# Designing a minibinder against a PITH domain-containing protein from Bryopsida

Target, the Bryopsida PITH domain-containing protein (possibly a single domain of it): MATTATPATTAAPVQLPLGQVDLADCIEWQSVECLNENSLHTSVNALKQGYREDNGLYLESDADEQLLLYIPFNQVVKLHSLIIRGPPEEGPRTLKLFANRPNMGFSNVTDFPPNDTVIASLENLEGKPIPLKYVKFQSVRSLTLFVEDNQGGGEVTQLQKLAIVGSTVETTNMKDLKKISENEG

Starting binder: NSEADLAELRRIIEELEQGLEDAEQGRNTVDLDEIQRRFDALPGATPEARRLMLDVRMLLQKLRAQ

All structures and binding effects here come from computer predictions, not measurements.

## Candidate 1

The binder mutations Arg10→Asn and Asp55→Ile reduce predicted binding. In the starting design, Asp55 on helix 3 hydrogen-bonds to the backbone of target Phe106 and Ser107 and to the Ser107 side chain, while Arg10 only grazes that serine. Isoleucine cannot make those bonds, a likely cause, though the candidate has no reliable pose to check.

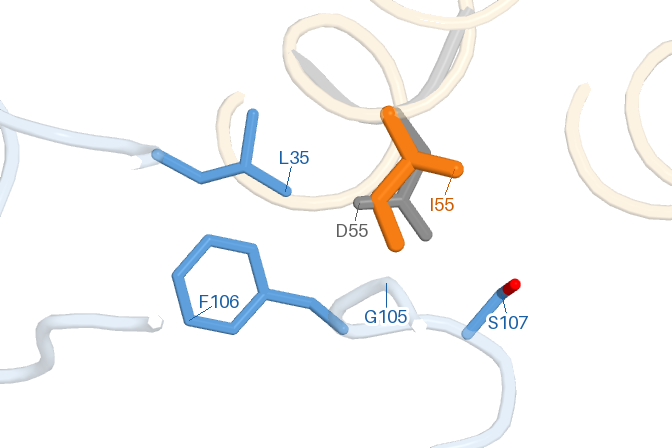
Asp55→Ile overlaid on the earlier pose, with the old side chain gray, the new one orange, and target Gly105, Phe106 and Ser107 blue. Throughout, dashed lines are the polar contacts of just the one model drawn; the text counts only contacts that most of the models share.

## Candidate 2

Pro47→Glu with Lys62→Tyr is predicted to be harmful. Binder Lys62 forms a salt bridge with target Glu33 and a hydrogen bond to Asn103, and binder Pro47 lies near target Asp64. Removing a positive charge and adding a negative one may suit this acidic surface poorly, but the new placement is uncertain.

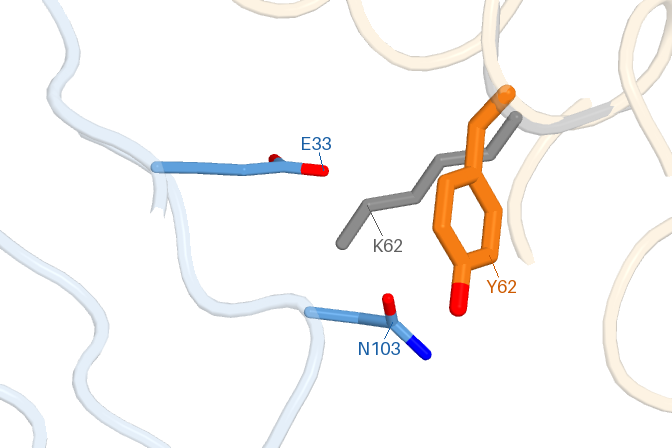
Lys62→Tyr on the earlier pose, beside target Glu33 and Asn103.

## Candidate 3

Predicted binding drops with Ile13→Val and Asp55→Leu. Valine shortens a helix 1 side chain that rests against target Ser107, and leucine offers none of aspartate's hydrogen bonds. No dependable pose emerges, and the starting binder remains the working design.

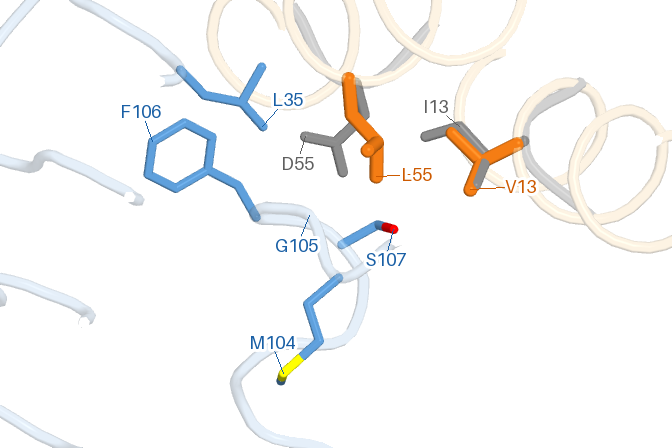
Asp55→Leu and Ile13→Val on the earlier pose, near target Phe106 and Ser107.

## Candidate 4

Leu52→Tyr, Leu54→Asn and Lys62→His greatly improve predicted binding, and this becomes the working design. Tyr52 keeps leucine's contact with target Ser107 and adds Phe106. Where Leu54 simply lay against target Asn36, Asn54 also hydrogen-bonds to its backbone and reaches Leu35 and Phe106.

His62 gives up the salt bridge but both packs against and hydrogen-bonds to target Glu33 and Asn103. Binder Met58 gains contact with that asparagine too. The closer polar fit may explain the gain, though no single mutation can take the credit.

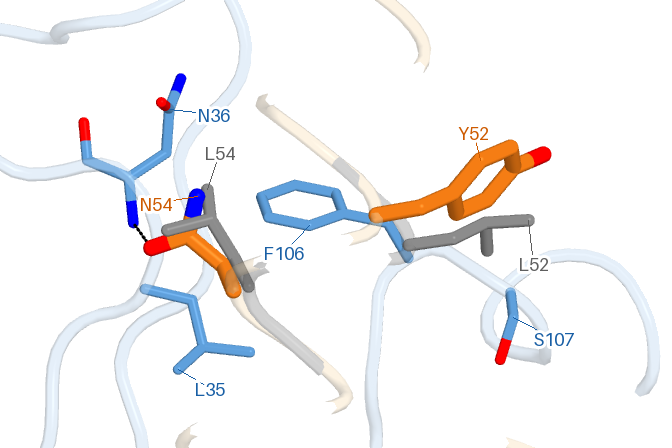
Leu54→Asn and Leu52→Tyr with target Leu35, Asn36, Phe106 and Ser107.

## Candidate 5

With Tyr52→Thr and Asp55→Ile, predicted binding falls sharply. Both original residues meet target Phe106 and Ser107. The candidate cannot be placed reliably, but lost aspartate bonds are a plausible cause, and β-branched replacements may also destabilize the helix.

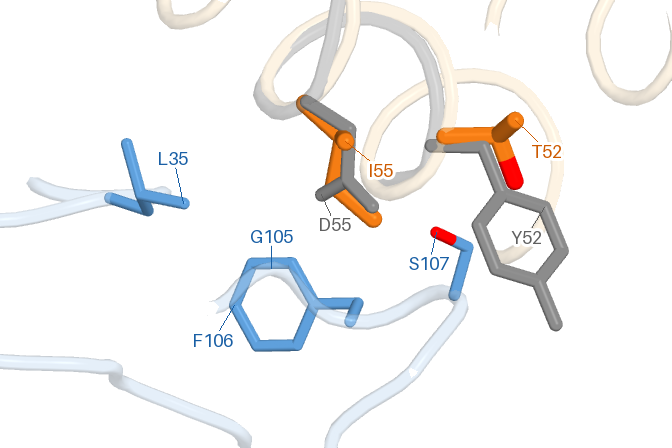
Asp55→Ile and Tyr52→Thr on the earlier pose, by target Phe106 and Ser107.

## Candidate 6

Arg51→Tyr, Asp55→Tyr and Met58→Leu are predicted to be very harmful together. In the working design, Arg51 pairs with target Asp64 and hydrogen-bonds to Gln66, while Met58 covers target Leu35 and Asn103. The tyrosines remove the charges at both 51 and 55 and may crowd the interface, although the resulting geometry is unresolved.

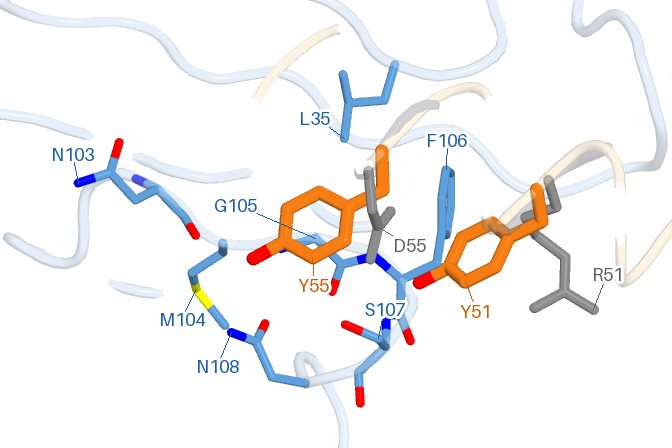
Arg51→Tyr and Asp55→Tyr on the earlier pose, with target Leu35 and Asn103 through Asn108.

## Candidate 7

Glu17→Arg and Gln61→Arg improve predicted binding, and both join the working design. Arg17 on helix 1 keeps glutamate's hydrogen bond to target Asn108, packs against that residue and reaches the backbone of Asn103. Gln61 hardly met target Glu33, whereas Arg61 forms a salt bridge with it. Arginine's length and charge could be helping at either site.

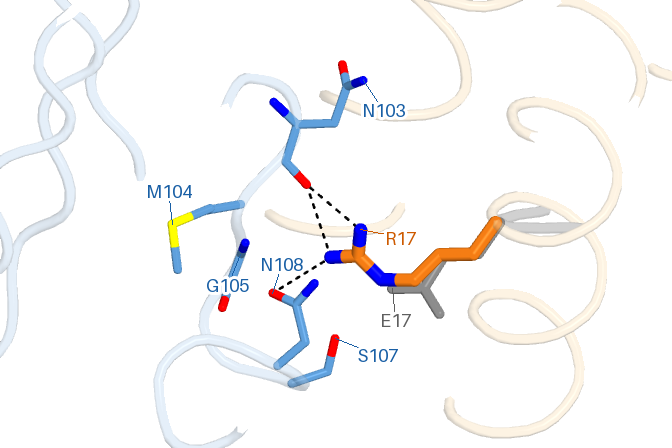
Glu17→Arg with target Asn103, Ser107 and Asn108.

## Candidate 8

Combining Asn54→Ala with Leu59→Glu reduces predicted binding. Alanine retains only the contact with target Leu35, losing Phe106 and the Asn36 backbone bond. Position 59, previously without a steady partner, now just brushes target Asn103, while binder Arg17 and Leu20 lose their hold on that residue. New contacts elsewhere apparently do not compensate.

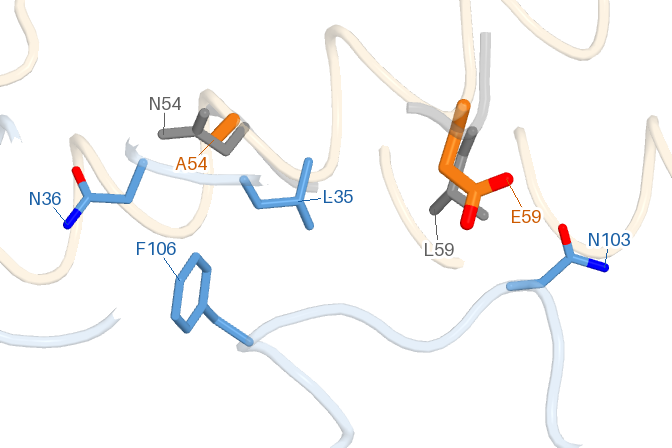
Asn54→Ala and Leu59→Glu with target Leu35, Asn36, Asn103 and Phe106.

## Candidate 9

Ile13→Thr, Leu20→Tyr and Arg51→Gln bring a large reduction in predicted binding. Gln51 stays against target Phe106 and hydrogen-bonds to Gln66, but the Asp64 salt bridge is gone. Thr13 scarcely reaches target Ser107, and Tyr20 meets target Asn103 as leucine did. Lost charge pairing and looser packing are the likely costs.

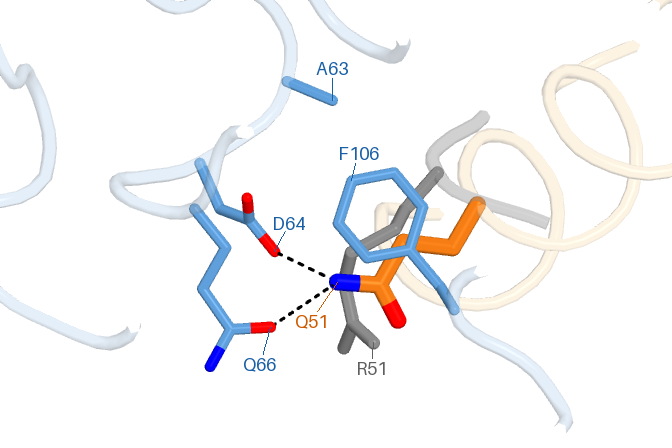
Arg51→Gln with target Asp64, Gln66 and Phe106.

## Candidate 10

Predicted binding is much reduced by Arg17→His, Met58→Trp and Arg61→Leu. The shorter His17 loses the hydrogen bonds to target Asn103 and Asn108, and Leu61 cannot pair with target Glu33. Trp58 keeps methionine's contacts and adds a bond to that glutamate, but binder His62 loses touch with target Asn103. The losses seem to outweigh anything tryptophan offers.

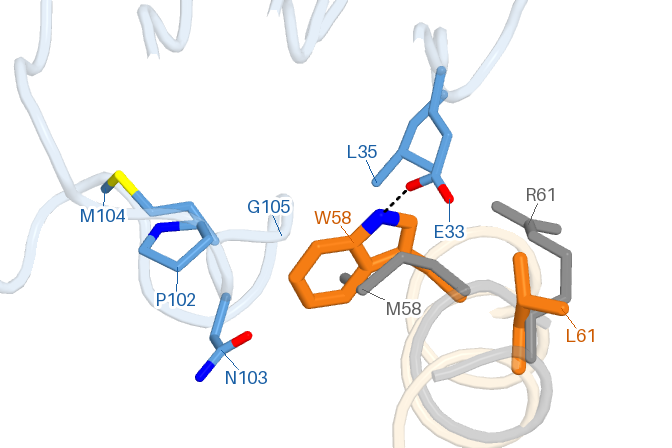
Met58→Trp and Arg61→Leu with target Glu33, Leu35 and Asn103.

## Candidate 11

Arg51→Pro plus Asn54→Tyr is predicted to be strongly harmful. Proline still touches target Phe106 but forfeits the Asp64 salt bridge and may distort helix 3. Tyr54 hydrogen-bonds to target Asn36 and Asp62, yet no longer engages the Asn36 backbone.

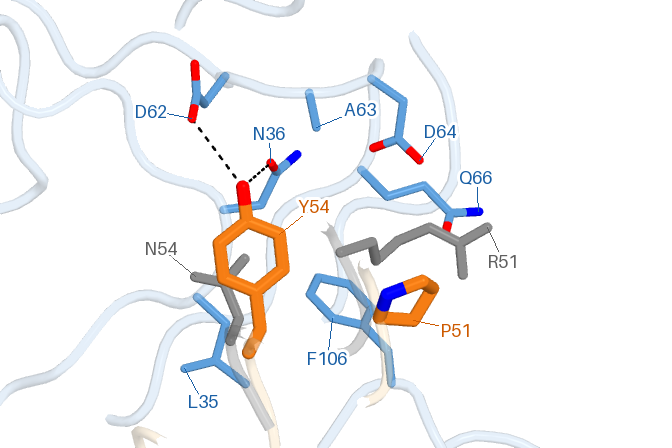
Asn54→Tyr and Arg51→Pro with target Asn36, Asp62, Asp64 and Phe106.

## Candidate 12

Arg51→Asp and Asp55→Pro severely reduce predicted binding. With no trustworthy pose, the explanation rests on chemistry: Asp51 would face target Asp64 with a like charge, and a mid-helix proline cannot replace the bonds to target Phe106 and Ser107.

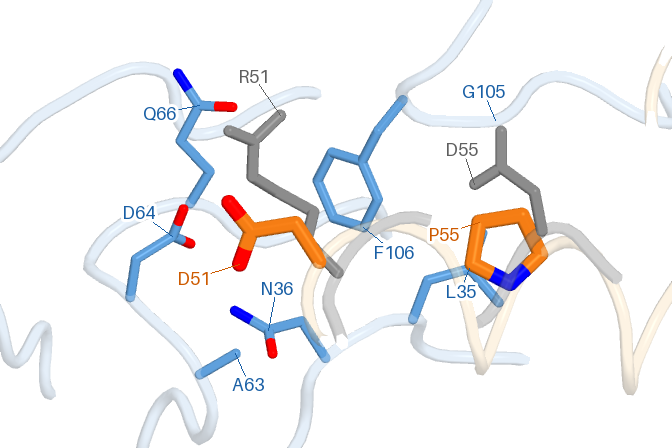
Arg51→Asp and Asp55→Pro on the earlier pose, near target Asp64, Gly105 and Phe106.

## Candidate 13

Tyr52→Leu and Asn54→Thr leave predicted binding essentially unchanged, so the working design stays. Position 52 trades contact with target Phe106 for Ser107. Thr54 loses the backbone bond to target Asn36 and only skims its surroundings. Either that bond is dispensable here or the two mutations offset each other.

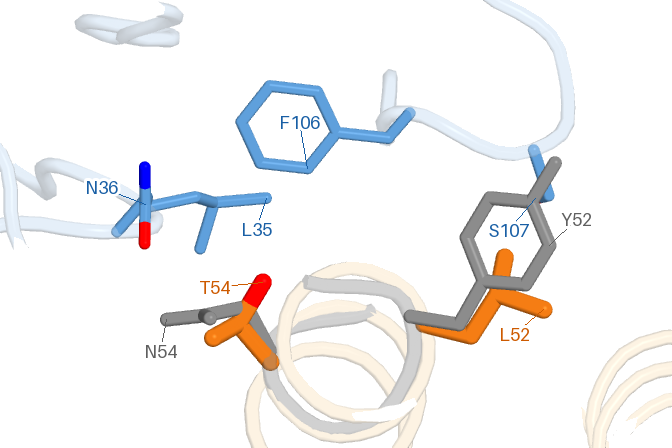
Asn54→Thr and Tyr52→Leu with target Leu35, Asn36, Phe106 and Ser107.

## Candidate 14

Asp55→Glu with Arg61→Ser greatly reduces predicted binding. Glu55 preserves the hydrogen bonds to target Phe106 and Ser107, but Ser61 drops the salt bridge to target Glu33. Binder Arg17 also loses its bond to target Asn108, among other shifts. The missing charge, a nudge from the longer glutamate, or both could be responsible.

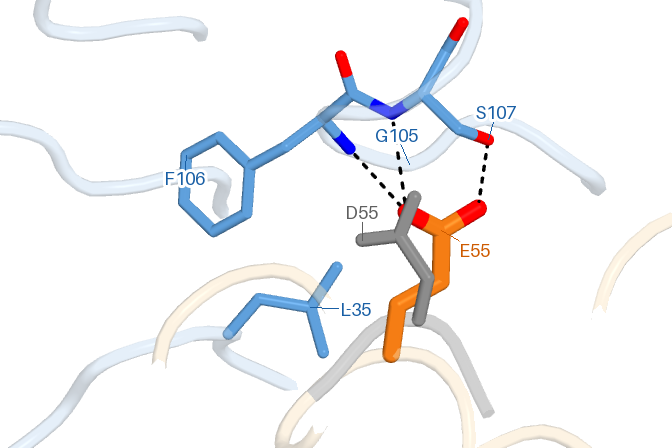
Asp55→Glu with target Leu35, Gly105, Phe106 and Ser107.

## Candidate 15

The pair Arg51→Thr and Asn54→Gly is predicted to do substantial harm. It removes the side chains that hold target Asp64 and the Asn36 backbone, and glycine may loosen the helix. Where this candidate would sit is unclear.

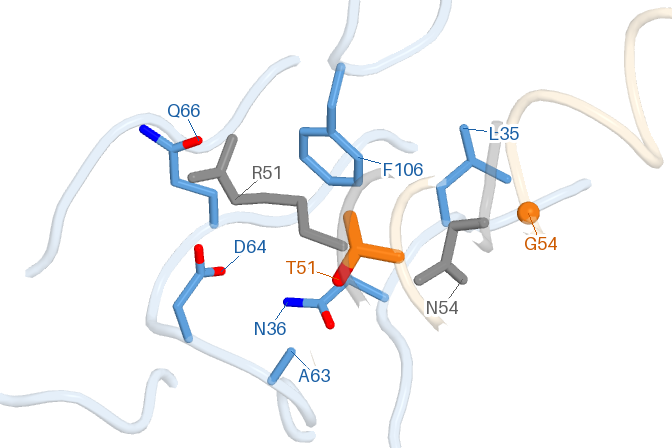
Arg51→Thr and Asn54→Gly on the earlier pose, by target Asn36, Asp64 and Phe106.

## Candidate 16

After Ile13→Asn, Pro47→Ile and His62→Lys, predicted binding is far lower. Lys62 holds target Asn103 but, despite its charge, loses histidine's contact with Glu33. Asn13 largely lets go of target Ser107, and binder Arg17 loses its bond to target Asn108. Ile47 gains packing against target Asp64, seemingly too little in return.

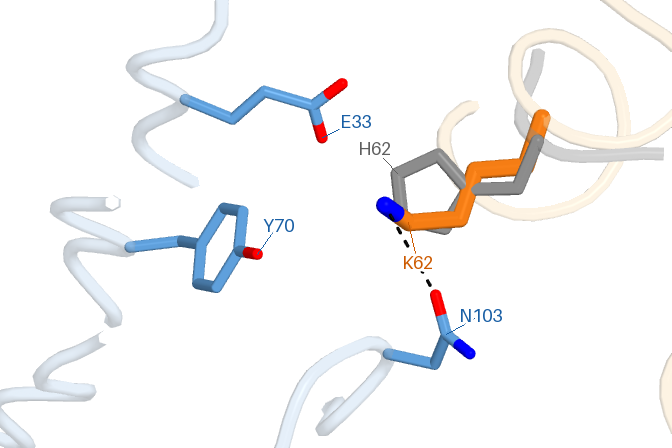
His62→Lys with target Glu33, Tyr70 and Asn103.

## Candidate 17

Asn1→Ser and Tyr52→Leu are predicted to be helpful, and both are kept. Neither residue at position 1 steadily contacts the target, while position 52 again moves from target Phe106 to Ser107. Leucine may fit better, which would be consistent with Thr54 cancelling its benefit in candidate 13. Still, the contacts do not clearly explain the gain, and Ser1 may contribute.

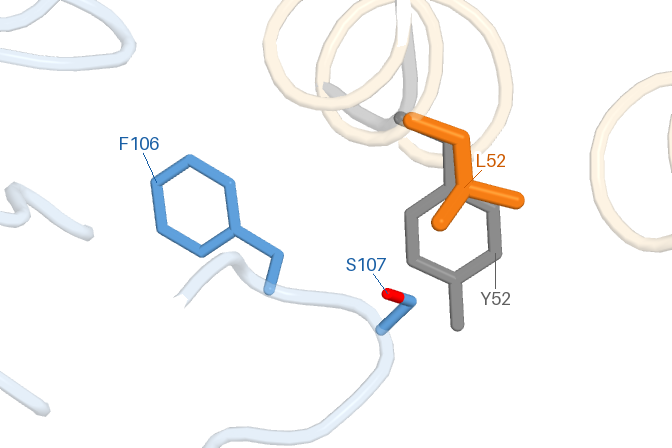
Tyr52→Leu with target Phe106 and Ser107.

## What this target wants from a binder

Candidate 17 is the best design overall, with predicted binding far above the start. It carries Asn1→Ser, Glu17→Arg, Leu54→Asn, Gln61→Arg and Lys62→His.

Final binder: SSEADLAELRRIIEELRQGLEDAEQGRNTVDLDEIQRRFDALPGATPEARRLMNDVRMLLRHLRAQ

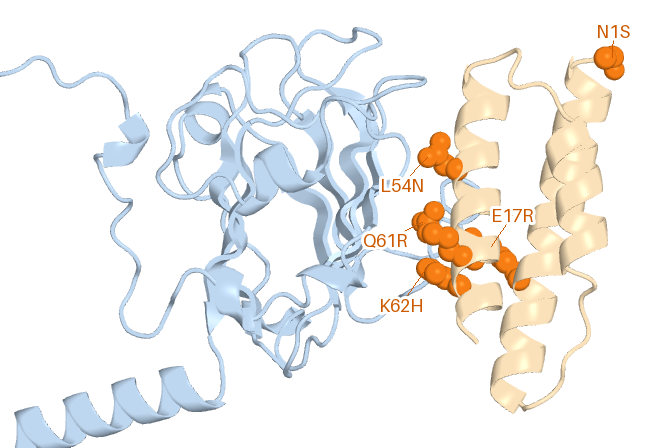
The final complex, with the target pale blue, the binder pale orange and side chains that differ from the start as orange spheres.

Because mutations always came in groups, preferences at single positions are inferences. The predictions favor a helix 3 built around Asp55, whose short carboxylate accepts hydrogen bonds from the target loop at Phe106 and Ser107. They also favor partners for the target's acids: binder Arg51 for target Asp64, and binder Arg61 and His62 for target Glu33.

Between these, a compact polar Asn54 suits the backbone of target Asn36, and a flexible, hydrophobic Met58 covers target Leu35 and Asn103. The binder's aliphatic Ile13 and Leu52 rest against target Ser107, while its long Arg17 reaches target Asn103 and Asn108.

The predictions argue against replacing binder Asp55 or Arg51, since every candidate that does so fares worse. They also disfavor neutral residues at 61, small polar ones at 13, and proline or glycine in the middle of helix 3. In these models, a new contact seldom makes up for a lost salt bridge.